# Side-chain swaps in an antibody Fv against a bacterial HPr family phosphocarrier protein

Target, an HPr family phosphocarrier protein: MEHITESVLIQNKFGLHARAASVFVHTAARFSSEIKIGRNGDNDFVNGKSILGVLCMAVSPGNKIIIRAIGKDARVAMDALIELVNNKFGEEE

Starting Fv, with each chain numbered sequentially: VH: EVQLVQSGAEVKKPGDSLKISCKGSGYSFTKSFIGWVRQKPGKGLEWMGIIHPENSLRRYSPSSLGQVSISVDKSISTAYLQWSSLKASDTAMYYCARVVLPSKTKLSSDTIDYWGQGTLVTVSS VL: QSVLTQPPSVSAAPGQKVTISCSGSNSNIGAVAVSWYQQLPETAPKLLIYEDDGRASGIPDRFSGSKSGTSATLGITGLQTGDEADYYCGTIDEDEGYLVFGTGTKVTVL

Computed backbone of the complex, before any changes:
Amino acid sequence: MEHITESVLIQNKFGLHARAASVFVHTAARFSSEIKIGRNGDNDFVNGKSILGVLCMAVSPGNKIIIRAIGKDARVAMDALIELVNNKFGEEE
Amino acid sequence: EVQLVQSGAEVKKPGDSLKISCKGSGYSFTKSFIGWVRQKPGKGLEWMGIIHPENSLRRYSPSSLGQVSISVDKSISTAYLQWSSLKASDTAMYYCARVVLPSKTKLSSDTIDYWGQGTLVTVSS
Amino acid sequence: QSVLTQPPSVSAAPGQKVTISCSGSNSNIGAVAVSWYQQLPETAPKLLIYEDDGRASGIPDRFSGSKSGTSATLGITGLQTGDEADYYCGTIDEDEGYLVFGTGTKVTVL
């Protein structure tokens, strides 16, 4: 069982808004690993598979988020989520 | 087991302030979200907003944003809904709700699994 | 604000079956799992169905849920007078970013 923590920069124009949060959550939900997400500098995390939880974070562009993945597919899950964030959640901007 | 116990009914006038409460017991209070749902007389259920009890991160529906405040005191396992100036249109039943993510499917599905008994707020001149 | 559309009422005799539709869109029912809530007269709602078709603890199997495309359905077989209530579907609208409920359906036992 792997425990992986990564920090990634939010680069899309509108940040972690409703559609970006939705895409993140649906991606996370495809993996069996526990996914947690937090704002950089926070000690508290929300469930990365919860749409309402992720939306509460309201992360603006130019800020980092911290992702934690715990489970058998943690590396594959983390790689998919980092790629998603780096590709601006599939948004043109 | 799991209980959400709300404060009693309120009769108020327009312009009054009000803070109603919702105490959770029988579970780890900070591990589940608390939401608020409004039901105006004779109408359906309307989502108001949610709060994460551990870190107080919160999100309001458009109709609630700027109209009401959601807060928690995690030391006593209690969530609050608060108005600084009530309007007659605030007359409604207010429910607190425990929101969880069931793990049965791969779809995201934040779900209300327990409801408080409701607090009736009546605002009239 | 998005709403999920339900018929205002349905009715049937004891022992019969009723179905309640819940119509939404690709941004809600089409994307996110649906829950159903029962509100008996003068009481708080309670969870009946979660994740489209899962029964909550203590809910008899004569209550069933299903989903197709952007529409969800609650089925009640063996209708009893104790089933007279308002029924609401609920899900999350991903474009608006919050929970939405259906308009509610009153079930009457004839």

All structures and binding outcomes here were predicted by computation, and none was tested experimentally.

## Light D95P

Light D95, in CDR-L3, formed a salt bridge with target R19. For the D95P mutant, we expected binding to be weaker than that of the incumbent, the best design so far, which at this point was the starting Fv.

Proline only grazed target A18. It had no charge to offer the arginine and probably restricted the loop as well, so an ion pair was given up for very little. The swap was dropped.

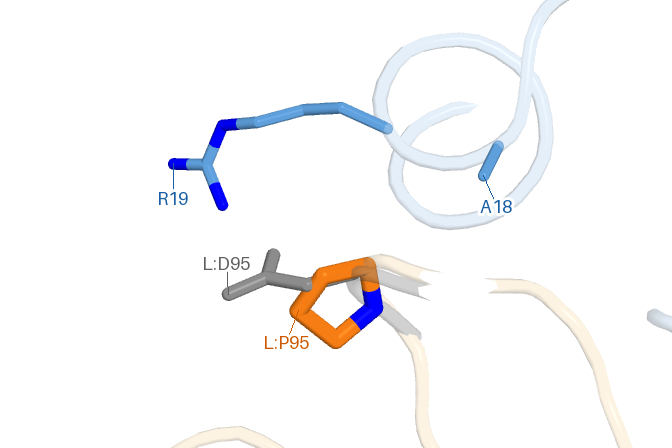
Light D95P beside target A18 and R19, with the old side chain in gray, the new one in orange and target residues in blue. These views use one predicted model apiece and draw its polar contacts as dashes; the text counts only contacts that most of the models share.

## Heavy S108L and light E94F

Heavy S108, in CDR-H3, hydrogen-bonded to the backbone of target K49. Light E94, in CDR-L3, hydrogen-bonded to target S22 and H26 and lay against both, as well as I51. With leucine and phenylalanine in their places, the mutant was predicted to bind worse than the incumbent.

Heavy L108 met target A29 and K49, and light F94 met target A18 and S22, but the old hydrogen bonds were gone. Heavy F33 and I50 gained packing around target L52 and C56, while heavy D110 lost its packing with target S50 and its bond to the I51 backbone. The added hydrophobic contact apparently did not repay the polar losses, though the cost could not be divided between the swaps. Neither was kept.

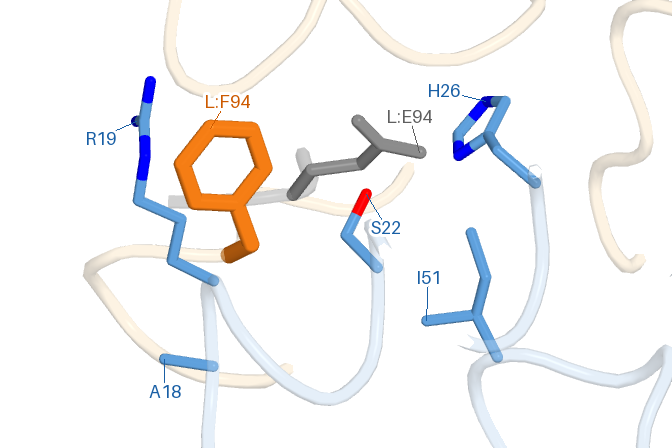
Light E94F with target A18, R19, S22, H26 and I51.

## Heavy R59V

Heavy R59, in CDR-H2, rested against target L55. The R59V mutant's computed affinity was far lower than the incumbent's.

Valine touched target L55 and C56. Elsewhere, heavy F33 reached target C56, heavy L57 reached target R39 and light L99 reached target L52, while heavy D110 stopped packing against target S50. These contacts did not explain so large a drop. Arginine's length or charge may have helped seat the Fv in a way that a short, branched side chain could not. Arginine stayed.

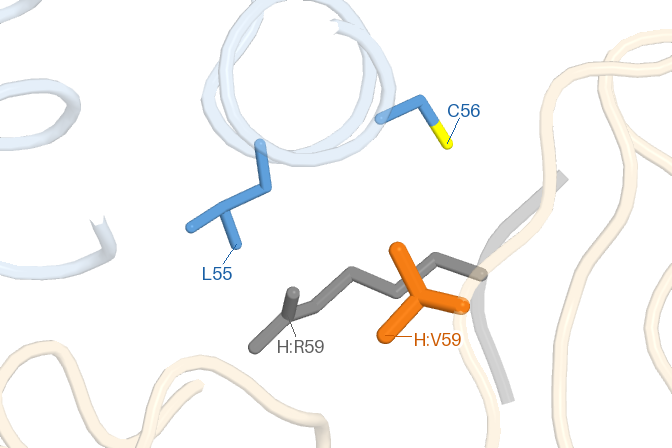
Heavy R59V with target L55 and C56.

## Light G97S

Light G97, in CDR-L3, made only faint contact with target A18, L52 and L55. Predicted affinity after the swap to serine turned out lower.

Serine settled against target L55, and there was new packing from heavy F33 and I50 to target C56 and from light L99 to target L52. However, the salt bridge between light D95 and target R19 disappeared. Glycine allows backbone angles that other residues resist, so the swap may have reshaped the loop carrying that aspartate. The incumbent stood.

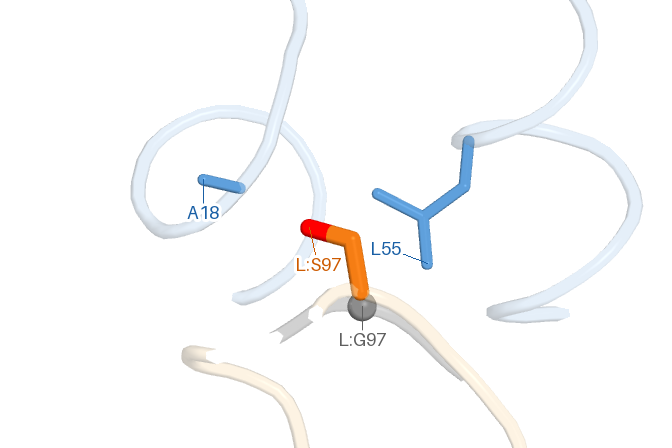
Light G97S with target A18 and L55.

## Heavy S108P

This mutant changed only heavy S108, the CDR-H3 serine bonded to the backbone of target K49. The computed call for S108P was better binding than the incumbent's.

Proline gave up the hydrogen bond and nestled against target V25, H26 and I51. Its compact, nonpolar ring probably suited this patch between two helices, and it may also have steadied CDR-H3. The mutant became the incumbent.

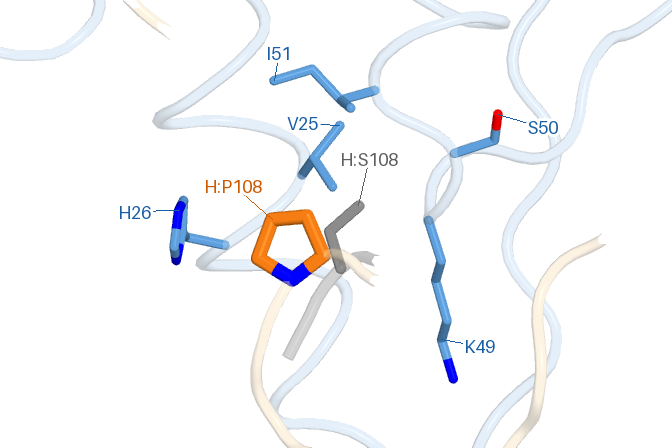
Heavy S108P with target V25, H26, K49, S50 and I51.

## Heavy L107R and light L99W

Heavy L107, in CDR-H3, brushed target H26, and light L99, in CDR-L3, brushed target L52. Given arginine and tryptophan at these positions, the mutant was expected to surpass the incumbent in binding.

Both new residues remained marginal contacts, heavy R107 with target A29 and light W99 with target L52. The gains lay elsewhere: heavy N55 hydrogen-bonded to the backbone of target N43, and light E94 made closer contact with target H26. The benefit was probably indirect, through the positioning of the loops, and could not be assigned to either swap. Both were carried forward.

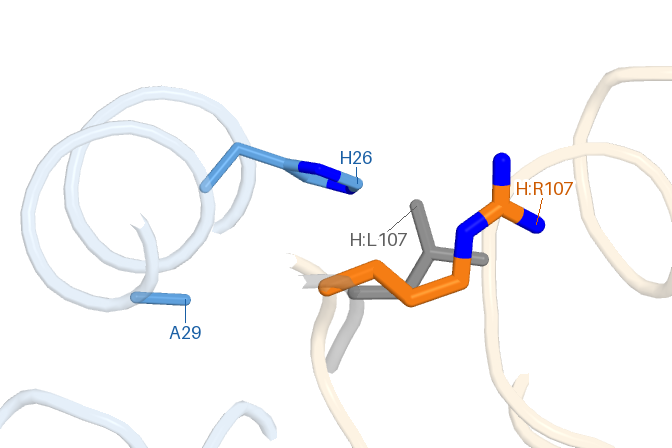
Heavy L107R with target H26 and A29.

## Light I92L and G97L

In CDR-L3, light I92 lay against target I51 and L52, while light G97 skimmed target A18 and L55. With leucine at both positions, we expected binding to be much weaker than the incumbent's.

Light L92 kept both neighbors and light L97 pressed against target A18 and L55. Around them, contacts were lost between heavy framework W47 and target L52, light V32 and target I51, and light E94 and target H26. The leucines may have wedged the surfaces apart. The earlier serine mutant made light G97 a suspect, although I92L was never tested alone. Both swaps were discarded.

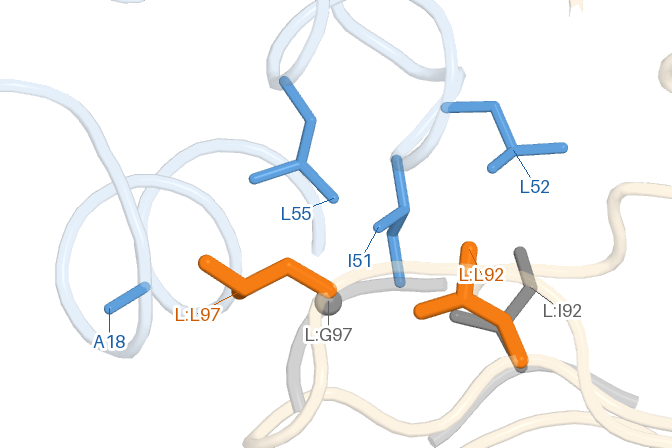
Light I92L and G97L with target A18, I51, L52 and L55.

## Light A56P

Light A56, in CDR-L2, had no lasting contact with the target. With proline in place, the mutant was predicted to bind about as well as the incumbent.

Proline made no lasting contact either, and any stiffening of this loop seemed too remote to matter. The swap was not adopted.

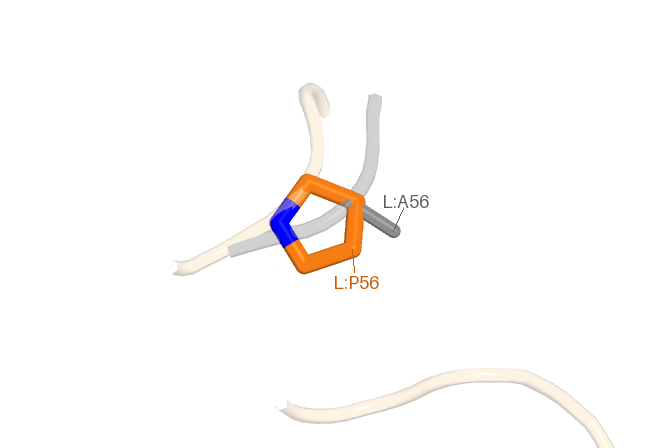
Light A56P, with no target residue near enough to be drawn.

## Heavy P108A

Heavy P108 sat against target V25, H26 and I51. The P108A mutant's modelled affinity was lower than the incumbent's.

Alanine reached only target I51, and heavy W47 lost contact with target L52. Being small and nonpolar was apparently not enough here. Together with the serine result, this suggested that proline's ring mattered, for the surface it covered, the backbone it constrained, or both. Proline was retained.

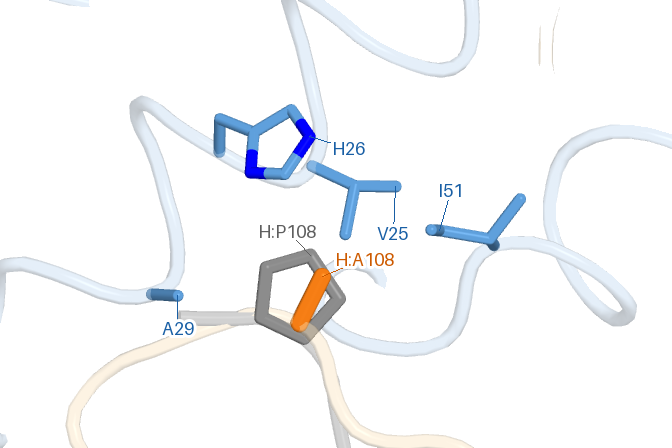
Heavy P108A with target V25, H26, A29 and I51.

## Heavy D110V

Heavy D110, in CDR-H3, hydrogen-bonded to target S50 and to the backbone of I51 and L52, and also lay against S50 and L52. Predicted affinity after the swap to valine turned out far lower.

The mutant could not be placed reliably on the target, so its contacts were unknown. Target I51 and L52 begin a helix, where exposed backbone NH groups and a partial positive charge welcome a carboxylate. Valine could satisfy neither, which probably removed the anchor of the interface. Aspartate stayed.

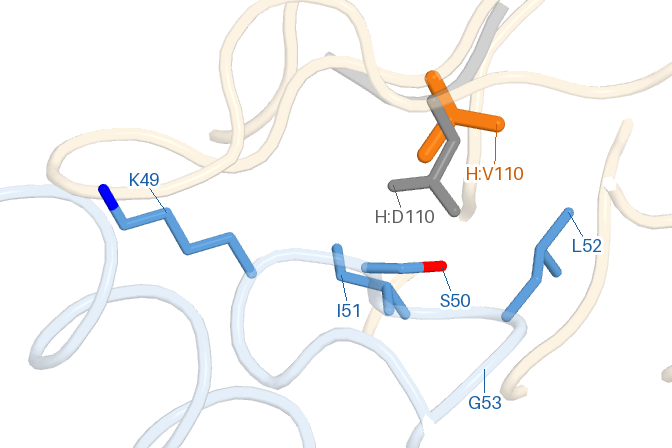
Heavy D110V, laid onto the incumbent's pose, with target K49, S50, I51, L52 and G53.

## Heavy F33L and light W99D

Heavy F33, in CDR-H1, covered target G53, and light W99 just reached target L52. The computed call for leucine and aspartate at these positions was worse binding.

Heavy L33 and light D99 both lay against target L52. Heavy W47 lost that same leucine, light V32 lost target I51, and heavy N55 lost its bond to the target N43 backbone. Placing a carboxylate beside a hydrophobic side chain was a plausible cost, but this mutant could not separate the swaps. The pair was dropped.

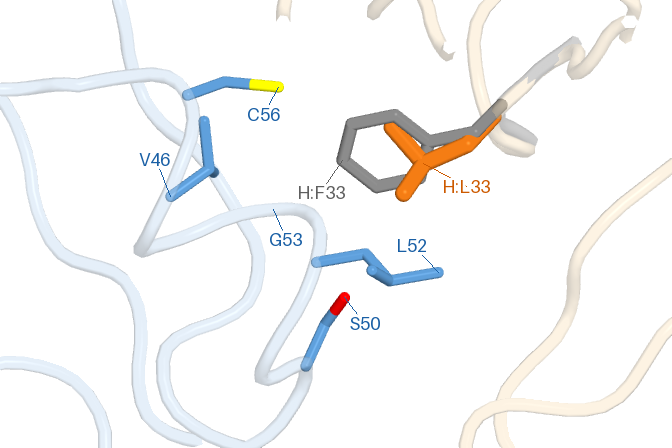
Heavy F33L with target V46, S50, L52, G53 and C56.

## Heavy R107K and light I92V

Heavy R107 grazed target A29, and light I92 contacted target I51 and L52. Given lysine and valine, the mutant was expected to roughly equal the incumbent in binding.

Each new residue kept its predecessor's contacts. Heavy W47 let go of target L52 and heavy N55 lost its bond to target N43, without evident penalty. Preserving the positive charge at one site and the beta-branched hydrophobic shape at the other probably sufficed. The incumbent was unchanged.

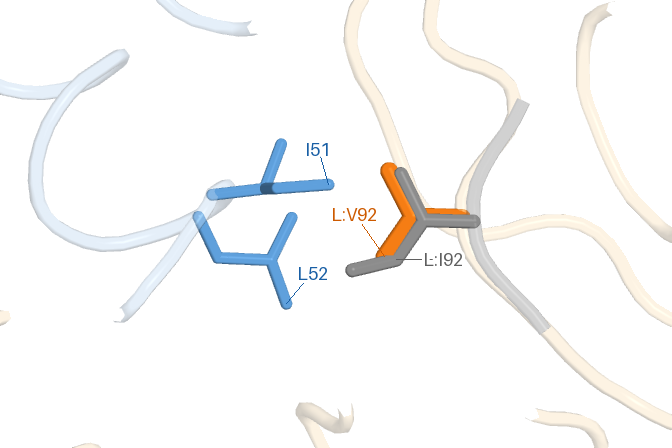
Light I92V with target I51 and L52.

## Light A31Y and I92W

Light A31, in CDR-L1, was in slight contact with target H26, and light I92 lay against target I51 and L52. With tyrosine and tryptophan installed, we expected binding to be far weaker than the incumbent's.

Light Y31 leaned on target H26 and hydrogen-bonded to it through its own backbone. Light W92 bonded to target S22 and touched I51, L52 and L55. Light E94 gained a salt bridge to target R19 but lost both its bond and its packing with H26, and heavy N55 lost its bond to target N43. Despite their new contacts, the two large rings probably crowded the site and displaced the glutamate. Neither was kept.

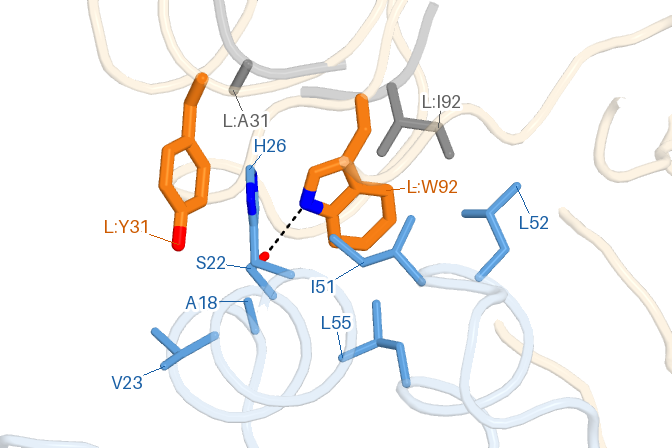
Light I92W and A31Y with target A18, S22, V23, H26, I51, L52 and L55.

## Heavy F33L and light Y98Q

Heavy F33 lay over target G53, and light Y98, in CDR-L3, skimmed target L52. With leucine and glutamine in place, the mutant was predicted to bind better than the incumbent.

Heavy L33 touched both target L52 and G53, while light Q98 had no persistent target contact. The contacts of heavy N55 with target N43 and of light V32 with target I51 were lost. Leucine may have fitted the start of the helix more snugly, but Y98Q could equally have helped indirectly. The contrast with the earlier F33L mutant pointed toward light W99D as that pair's liability. Both swaps entered the incumbent.

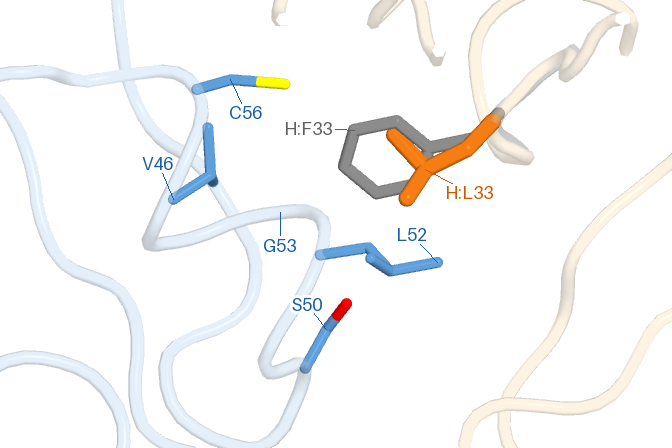
Heavy F33L with target V46, S50, L52, G53 and C56.

## Heavy H52N and light E94L

Heavy H52, in CDR-H2, rested on target V46. Light E94 touched target S22 and I51 and hydrogen-bonded to H26. The computed affinity of the mutant with asparagine and leucine was lower than the incumbent's.

Heavy N52 hardly reached target V46. Light L94 kept the packing with target S22 and I51 but could not bond to H26. The backbone of light A31 picked up a bond to that histidine, while heavy W47 lost target L52. Either the smaller side chain over the valine or the missing carboxylate could have been responsible. Both swaps were dropped.

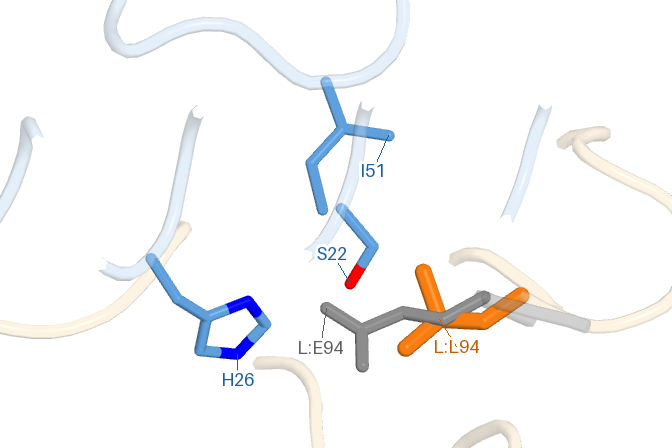
Light E94L with target S22, H26 and I51.

## Heavy R58K and L101T

Heavy R58, in CDR-H2, brushed target C56, and heavy L101, in CDR-H3, lay against target K49 and S50. Predicted affinity after the swaps to lysine and threonine was essentially unchanged.

Heavy K58 still brushed target C56, and heavy T101 kept target K49 but not S50. The first swap conserved the charge, and the packing lost through the second seemed dispensable in this pair. The incumbent was retained.

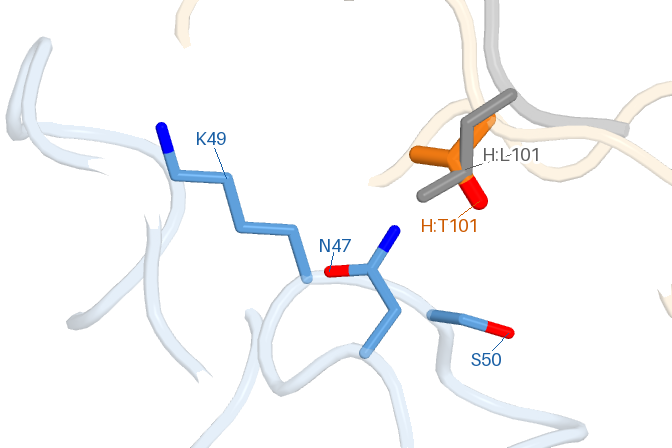
Heavy L101T with target N47, K49 and S50.

## The final design and what the target wanted

The best design carried heavy F33L, L107R and S108P with light Y98Q and L99W. Its interface was modelled with confidence, and it was predicted to bind far better than the starting Fv.

Final Fv: VH: EVQLVQSGAEVKKPGDSLKISCKGSGYSFTKSLIGWVRQKPGKGLEWMGIIHPENSLRRYSPSSLGQVSISVDKSISTAYLQWSSLKASDTAMYYCARVVLPSKTKRPSDTIDYWGQGTLVTVSS VL: QSVLTQPPSVSAAPGQKVTISCSGSNSNIGAVAVSWYQQLPETAPKLLIYEDDGRASGIPDRFSGSKSGTSATLGITGLQTGDEADYYCGTIDEDEGQWVFGTGTKVTVL

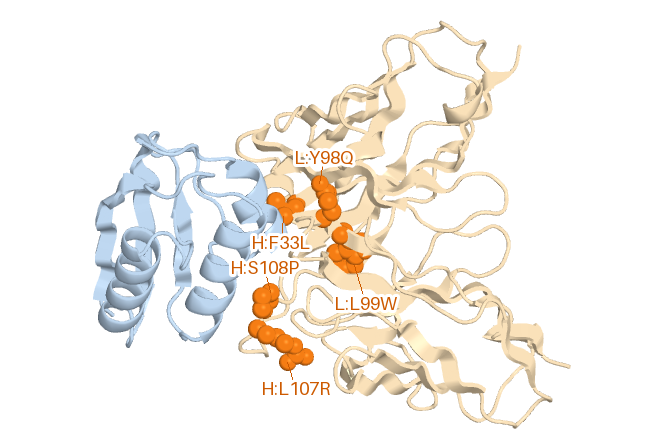
The final complex, with the target in pale blue, the Fv in pale orange and the side chains that differ from the start as orange spheres.

The predictions favored a carboxylate at heavy 110, bonded to target S50 and the backbone of I51 and L52. Around this anchor, the two hydrophobic target side chains were enclosed by heavy L33, W47 and I50 and by light I92, where valine also appeared acceptable. Proline was preferred at heavy 108, against target V25, H26 and I51, and arginine at heavy 59, against target L55.

In CDR-L3, the predictions favored keeping light G97 and D95, although the aspartate's salt bridge was not among the final contacts. Glutamate at light 94, bonded to target H26, and histidine at heavy 52, over target V46, also seemed worth keeping, on the weaker evidence of paired swaps. Light 56 and heavy 58 and 101 tolerated the changes tried.

The models argued against replacing the anchoring aspartate with a hydrophobic residue and, less directly, against a negative charge at light 99 or large rings at light 31 and 92 together. Several mutants gained contacts and still had weaker predicted binding, so added bulk was best avoided wherever it disturbed the existing fit.